# Mutating a minibinder against a DUF2007 protein

The target is a DUF2007 domain-containing protein from Eubacteriales. Its site is a mostly helical surface, with a hydrophobic strip bordered by polar and charged side chains.

Target sequence, possibly one domain of the protein: MDDSVLVFSGPYIEAELAKGILENSQIPFLLRSQHGAGFVLRAGNVLEEYYIYVRREDQQQAEDVLSVLK

Starting minibinder, 82 residues: SREAIVNALLEVLKKFLSARGDEGFEDRLEELAEDIVGSERAIRAAVRFLKDFARERPKEEKTGQEIFDELKEVIEEALAQQ

Computed backbone of the complex, before any changes:
């Protein structure tokens, strides 16, 4: 019950899509960024990585609805 | 569900196209979303388009209209292959 599992990692735009899919599927999630409070690299060749976690009990459902992103 | 995915796609696209200074895409995006909801191929094409866009170099600047036209072309191609 207290366990969180990673179900998505990727750049901001993909993370926003995954977030929207989980929201529309009514699955609670936690979004975290690689650098915390939205640090952005100005060099242009490295994008910040975002991570989405769901409760273990929701892992299968989350993986199913997010399969379109694979 | 397809609807959950398509609605999420629509919202992400609205956000990013509006951020590029072009207005009035919302109705056209909603029409496009209606066209793709019945087609797995079109949905996957739109998702792949967004993934490719997400991984492009930050210094490349396209207008919202250029992005929309490219997206529409990809979707129309996918629908035609059905």
């Amino acid at each position: 019950m207290d366990d969180s599992v990673l179900v998505f990692s990727g750049p901001y735009i993909e993370a926003e899509l995954a977030k929207g899919i989980l929201e529309n599927s009514q699955i609670p999630f936690l979004l975290r960024s690689q650098h915390g409070a939205g640090f952005v690299l100005r060099a242009g060749n490295v994008l910040e990585e975002y991570y989405i976690y769901v409760r273990r009990e929701d892992q299968q459902q989350a993986e199913d609805v997010l399969s379109v992103l694979k | 569900s397809r609807e959950a995915i398509v609605n999420a796609l629509l919202e992400v696209l609205k956000k990013f196209l509006s951020a590029r200074g072009d207005e009035g895409f919302e109705d056209r995006l909603e029409e496009l979303a209606e066209d793709i909801v019945g087609s797995e191929r079109a949905i996957r094409a739109a998702v792949r388009f967004l993934k490719d866009f997400a991984r492009e170099r930050p210094k490349e600047e396209k207008t919202g209209q250029e992005i929309f036209d490219e997206l529409k072309e990809v979707i129309e191609e996918a629908l035609a292959q059905q």

Binder helices 1 and 3 cover the strip, formed by target Ile13, Leu17, Ile21, Val68 and Leu69. At its edges, binder Lys15 and Arg55 form salt bridges with target Glu16 and Glu14, respectively.

All structures and binding effects here are computed, not measured. Each step mutates the parent, meaning the best binder so far.

## Step 1: Glutamate 60 to arginine

Problem: Does reversing a loop charge matter?

Solution: Predicted binding is essentially unchanged, so the parent stays. Neither side chain makes lasting contact with the target.

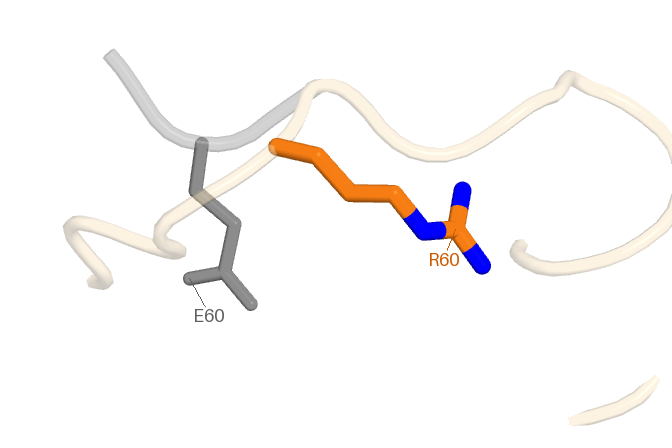
Glutamate 60 to arginine, with the old binder overlaid on the new pose; close-ups show old side chains gray, new ones orange and nearby target residues (none here) blue. Only one of the repeated predictions is pictured each time, with dashes for its possible hydrogen bonds; the text counts only contacts that most of the models share.

## Step 2: Alanine 4 to phenylalanine, leucine 50 to isoleucine

Problem: What comes of adding a ring to helix 1 and moving a side-chain branch in helix 3?

Solution: The pair is a predicted loss. Phe4 reaches target Asn24 and Ser25 but lacks alanine's backbone hydrogen bond to Asn24. Ile50 keeps target Ile13 and loses Leu17. Either mutation could be responsible.

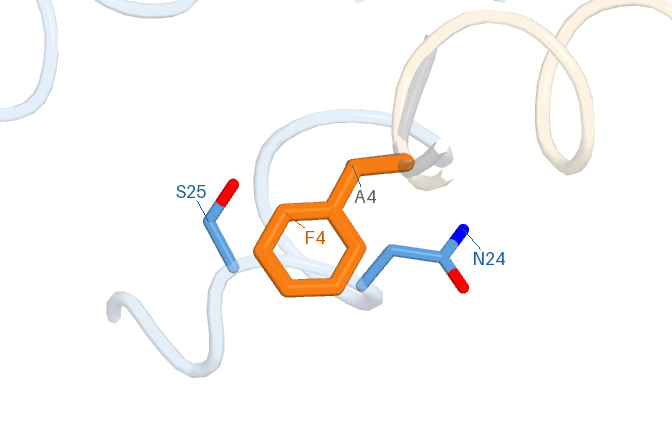
Alanine 4 to phenylalanine, beside target Asn24 and Ser25.

## Step 3: Isoleucine 5 to methionine, phenylalanine 53 to methionine

Problem: How does a flexible methionine fare in each contact helix?

Solution: Binding is predicted to weaken greatly. Met5 still meets target Ile21 and Val68, while Met53 gives up a faint touch on target Ile13. Elsewhere, the Ala4 hydrogen bond disappears, binder Val47 and Leu50 lose packing, and binder Lys15 sits near the like-charged target Lys19. The whole fit may have shifted.

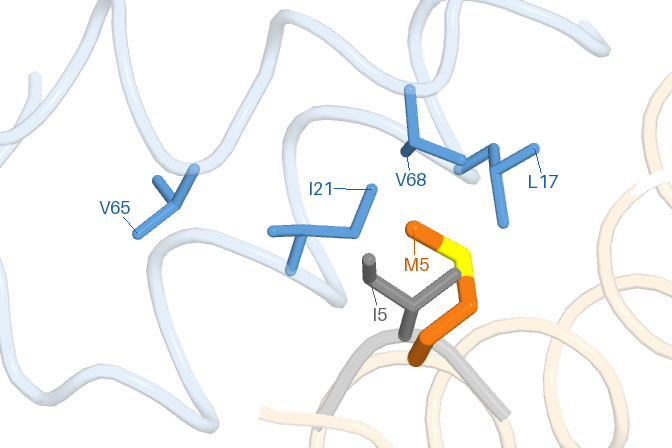
Isoleucine 5 to methionine, among target Leu17, Ile21, Val65 and Val68.

## Step 4: Lysine 51 to tyrosine

Problem: Can an aromatic residue replace this helix 3 lysine?

Solution: The mutation is computed to be strongly unfavorable. Lys51 lies against target Glu14 and hydrogen bonds to the backbone of target Leu69. A rigid ring probably cannot do both, though the mutant's placement is too uncertain to tell.

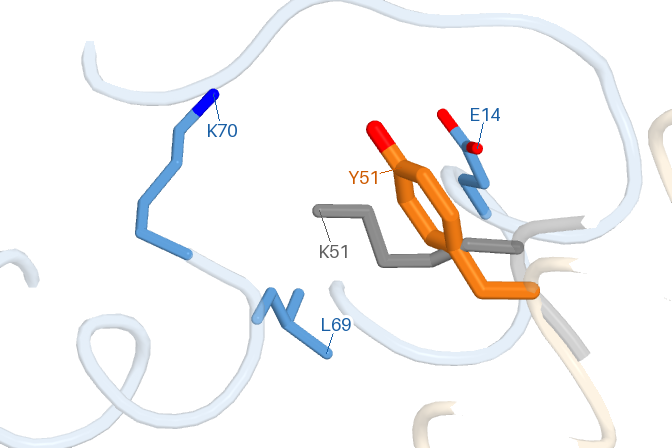
Lysine 51 to tyrosine, with target Glu14, Leu69 and Lys70.

## Step 5: Alanine 4 to proline, valine 12 to alanine

Problem: How does helix 1 take an early proline and a smaller side chain further along?

Solution: A large predicted loss follows. Pro4 keeps the backbone hydrogen bond to target Asn24 but loses the accompanying packing. Ala12 retains target Leu17 and lets go of Glu16. Thinner contact at either position may contribute.

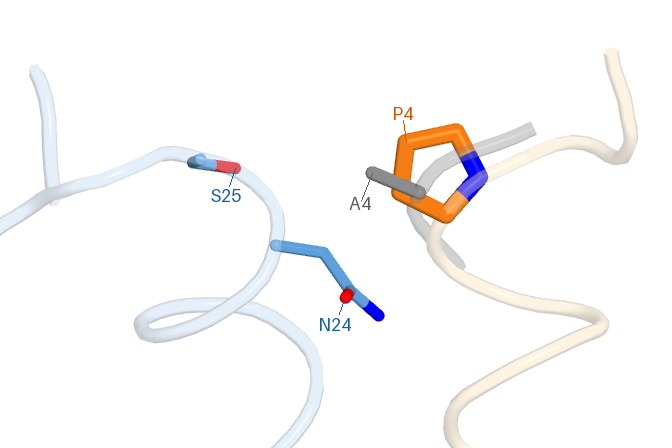
Alanine 4 to proline, near target Asn24 and Ser25.

## Step 6: Alanine 4 to glutamine, alanine 54 to leucine

Problem: What happens when two interface alanines grow?

Solution: Predicted binding falls sharply. Ala4 rests against target Asn24 and Ala54 against target Ile13, but the mutant has no reliable pose. Crowding is plausible at either site.

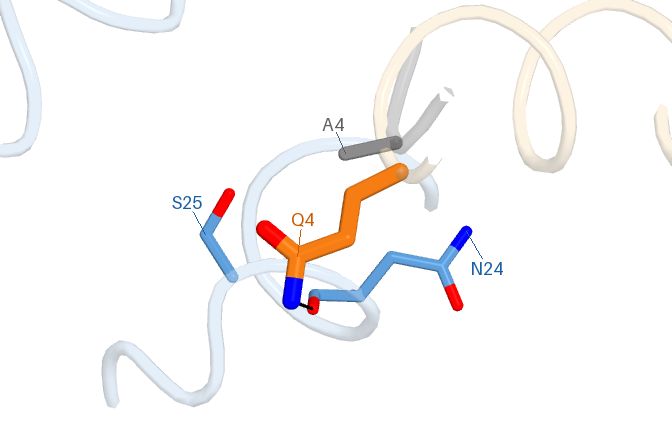
Alanine 4 to glutamine, with target Asn24 and Ser25.

## Step 7: Isoleucine 5 to valine

Problem: Does one carbon matter at this helix 1 position?

Solution: The mutation is computed to be neutral and is not kept. Valine reaches target Ile21 and Val68 just as isoleucine does, suggesting that a shorter branched hydrophobe suffices.

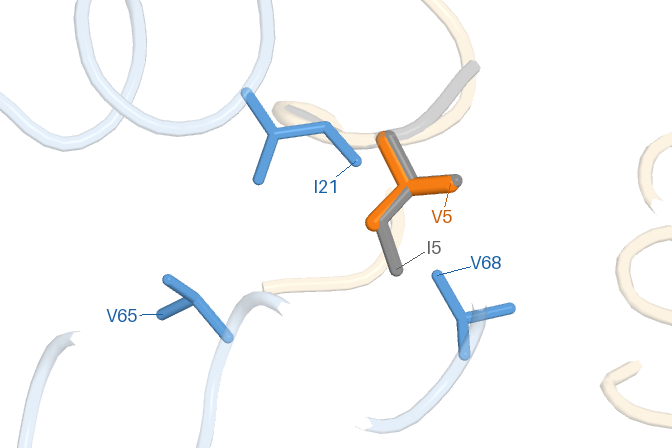
Isoleucine 5 to valine, facing target Ile21, Val65 and Val68.

## Step 8: Leucine 9 to methionine, valine 47 to serine

Problem: Do a flexible chain and a hydroxyl suit the center of the interface?

Solution: Together they bring a large predicted loss. Both parent residues contact target Leu17, and Val47 also covers target Val68 and Leu69. The new pose is uncertain, but burying a polar serine there could be costly. Methionine's share is unknown.

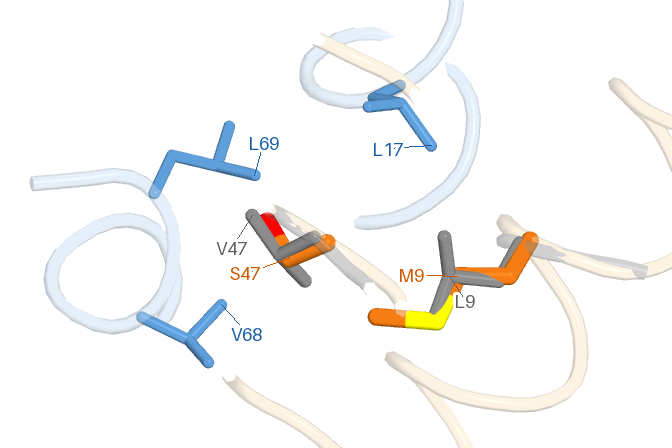
Valine 47 to serine and leucine 9 to methionine, around target Leu17, Val68 and Leu69.

## Step 9: Leucine 50 to lysine

Problem: Is there a place for positive charge here on helix 3?

Solution: Lysine is predicted to weaken binding severely. Leu50 lies against target Ile13 and Leu17, whose greasy side chains offer a charge no partner. That mismatch is the likely cause, although the mutant cannot be placed with confidence.

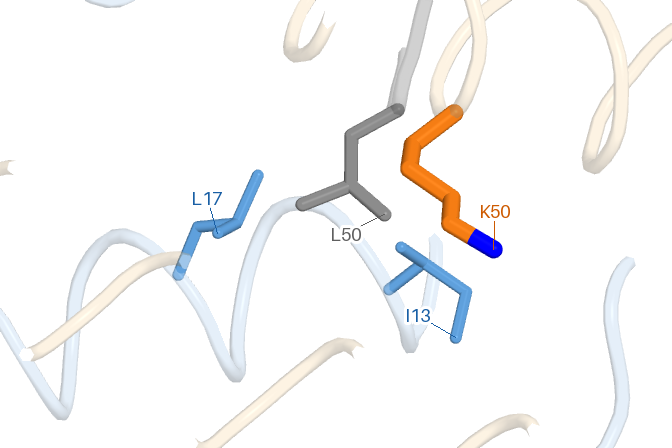
Leucine 50 to lysine, beside target Ile13 and Leu17.

## Step 10: Isoleucine 5 to glutamate, proline 58 to leucine

Problem: What do an acid in helix 1 and a leucine in the loop do together?

Solution: They are computed to be unfavorable. Glu5 holds target Val68 but loses Ile21, and binder Leu9 and Leu50 both leave target Leu17. Position 58 only grazes the target before and after. A carboxylate probably suits the hydrophobic strip poorly, but its effect is not isolated.

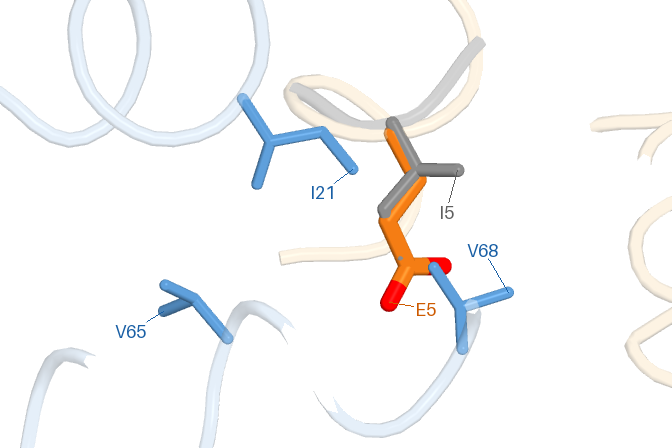
Isoleucine 5 to glutamate, with target Ile21, Val65 and Val68.

## Step 11: Isoleucine 5 to glutamate, glutamate 56 to isoleucine

Problem: How does the same acid fare with a different loop mutation?

Solution: This time the predicted loss is large. Glu5 again misses target Ile21, while binder Ala4 and Val47 lose packing with target Asn24 and Val68, respectively. Position 56 stays clear of the target in both forms, so the contacts do not clearly explain the steeper drop.

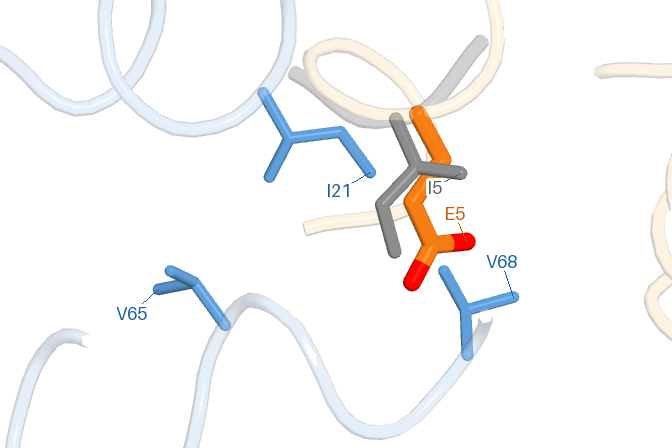
Isoleucine 5 to glutamate, near target Ile21, Val65 and Val68.

## Step 12: Phenylalanine 16 to isoleucine

Problem: What if a helix 1 ring becomes a smaller, branched side chain?

Solution: The result is a predicted gain, and this design becomes the parent. Phe16 rests on target Ile13, whereas Ile16 only brushes it. Binder Val47 also loses target Val68, and binder Leu50 loses target Leu17. These contacts do not explain the gain; perhaps less bulk lets the helices settle more comfortably.

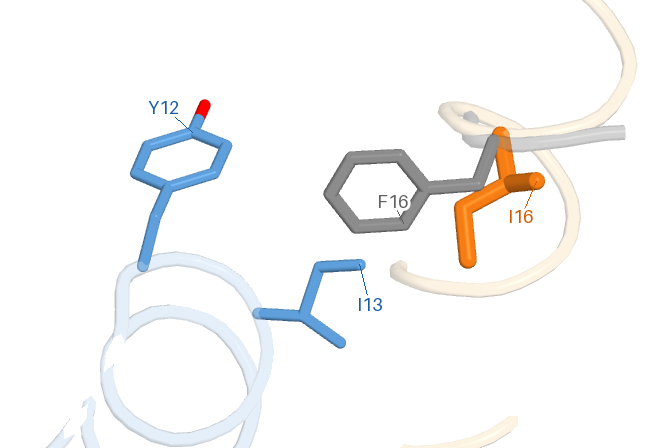
Phenylalanine 16 to isoleucine, beside target Tyr12 and Ile13.

## Step 13: Arginine 57 to glutamine

Problem: Does removing a positive loop charge make a difference?

Solution: Computed binding stays about level, and the parent is retained. Neither residue engages the target consistently.

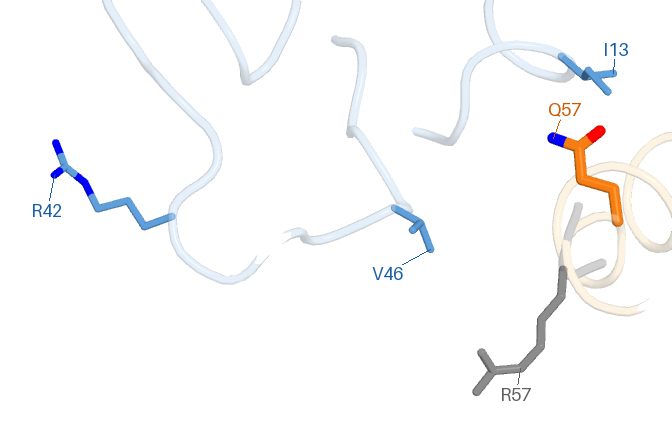
Arginine 57 to glutamine, with target Ile13, Arg42 and Val46.

## Step 14: Valine 12 to alanine

Problem: What does this helix 1 mutation do on its own?

Solution: It is predicted to weaken binding. Valine spans target Glu16 and Leu17, while alanine holds neither, and binder Phe53 loses the contact with target Ile13 that it has in this parent. Valine's methyl groups appear to fill useful space.

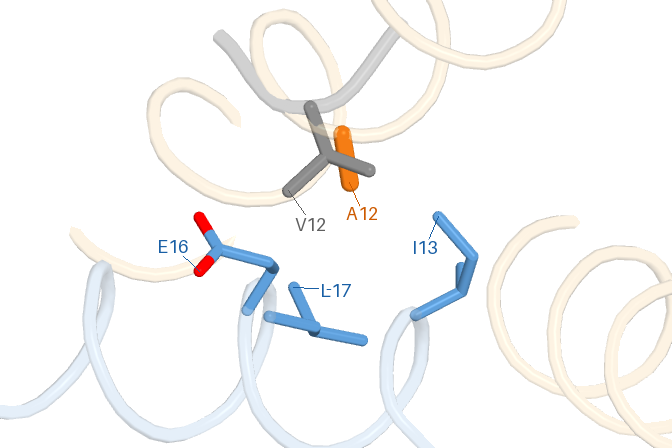
Valine 12 to alanine, facing target Ile13, Glu16 and Leu17.

## Step 15: Leucine 50 to phenylalanine

Problem: Does a larger hydrophobe suit this helix 3 position?

Solution: The swap is computed to be unfavorable. Both side chains meet target Ile13, so the contacts offer no explanation. Leucine's shape may simply fit better.

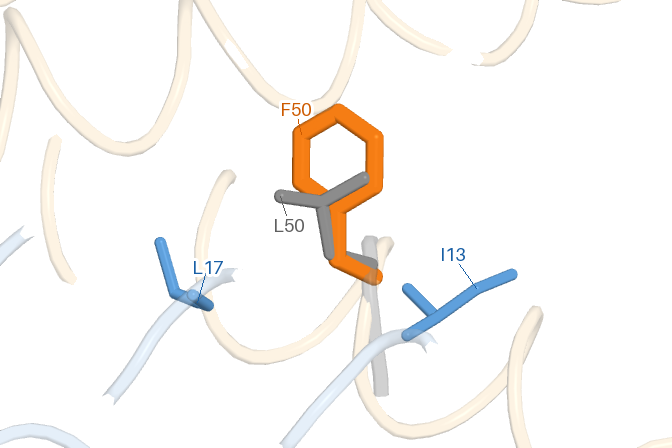
Leucine 50 to phenylalanine, near target Ile13 and Leu17.

## Step 16: Alanine 8 to glutamine, proline 58 to leucine

Problem: How does a longer polar residue in helix 1 combine with a loop leucine?

Solution: The combination gives a large predicted loss. Ala8 nestles against target Gly20 and Ile21, while Pro58 has no stable target partner. Glycine allows a close approach that may leave no room for glutamine, but the new pose is unreliable and the two effects cannot be separated.

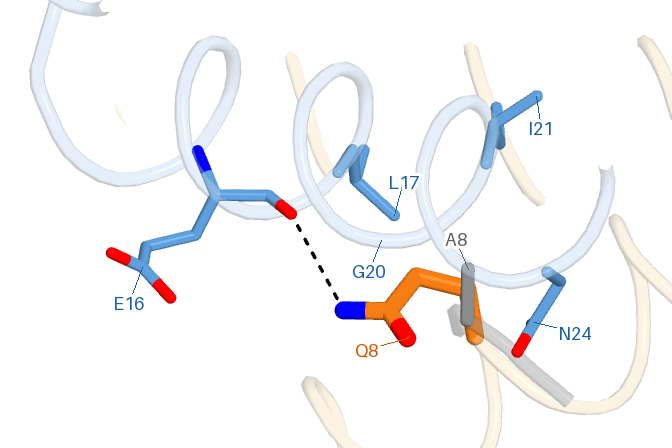
Alanine 8 to glutamine, among target Glu16, Leu17, Gly20, Ile21 and Asn24.

## Step 17: Alanine 54 to valine, arginine 55 to histidine

Problem: What follows from enlarging one helix 3 residue and shortening its neighbor?

Solution: Binding is predicted to weaken. Val54 keeps target Ile13 and adds Pro11. His55, however, loses arginine's contact with target Pro11 and its salt bridge to target Glu14, which it now just skims. A shorter, mostly neutral histidine is probably a poor partner for that acid, though valine may also contribute.

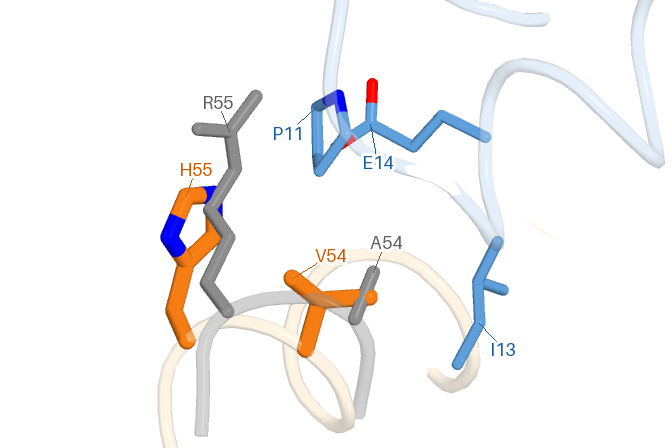
Alanine 54 to valine and arginine 55 to histidine, with target Pro11, Ile13 and Glu14.

## Step 18: Alanine 54 to glycine, glutamate 60 to arginine

Problem: What if helix 3 loses a methyl group while a loop charge reverses?

Solution: The pair is predicted to strengthen binding, and both mutations are kept. Contacts around target Ile13 rearrange: Gly54 makes only a faint one, binder Leu50 and Phe53 lose theirs, and binder Val12 gains one. Position 60 still has no lasting partner. Arg60 alone is neutral in step 1, which hints at glycine as the cause, but that comparison uses a different parent.

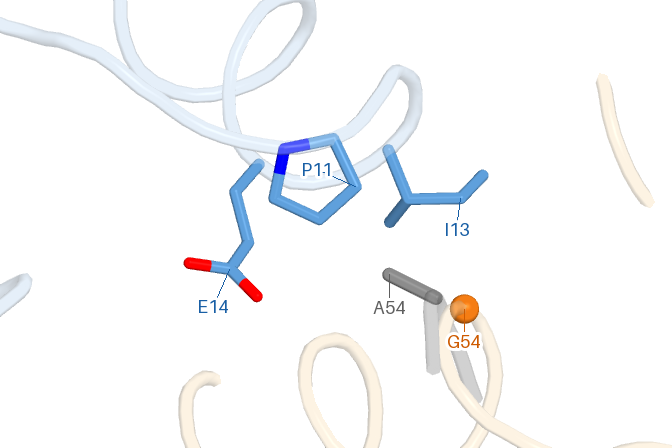
Alanine 54 to glycine, beside target Pro11, Ile13 and Glu14.

## The resulting design

The best design carries phenylalanine 16 to isoleucine, alanine 54 to glycine and glutamate 60 to arginine. It is a predicted gain over the start, with a confidently modelled interface.

Final sequence: SREAIVNALLEVLKKILSARGDEGFEDRLEELAEDIVGSERAIRAAVRFLKDFGRERPKREKTGQEIFDELKEVIEEALAQQ

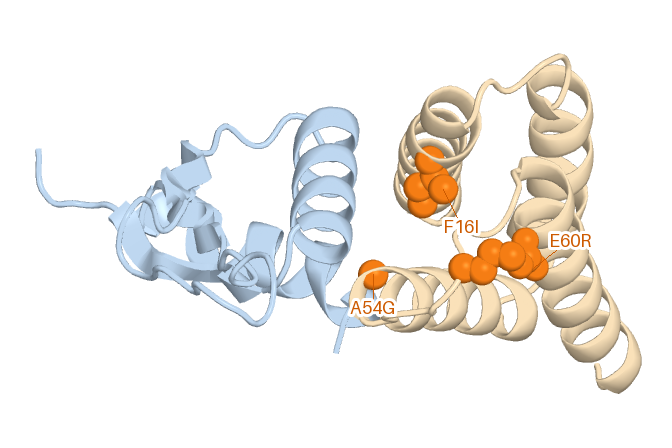
The final complex, with the target pale blue, the binder pale orange and side chains that differ from the start as orange spheres.

## What this target wants from a binder

The predictions favor medium-sized aliphatic side chains over the hydrophobic strip. Binder Ile5 covers target Ile21 and Val68, with valine an acceptable substitute, while binder Leu9, Val12 and Val47 surround target Leu17. Leucine remains preferred at binder position 50, although it has no steady target contact in the final model.

Small residues seem to suit the closest approaches: binder Ala4 at target Asn24, where it makes a backbone hydrogen bond, and binder Ala8 at target Gly20. Near target Ile13, the favored design has less bulk, with isoleucine at binder position 16 and glycine at 54.

Long, positive side chains line the rim. Binder Lys15 pairs with target Glu16, binder Arg55 with target Glu14, and binder Lys51 reaches the backbone of target Leu69.

The predictions argue against charge or a ring at binder position 50, tyrosine at 51 and alanine at 12. Paired mutations also caution, less conclusively, against polar residues at 5 and 47, extra bulk at 4, 8 and 54, and giving up the salt bridge at 55.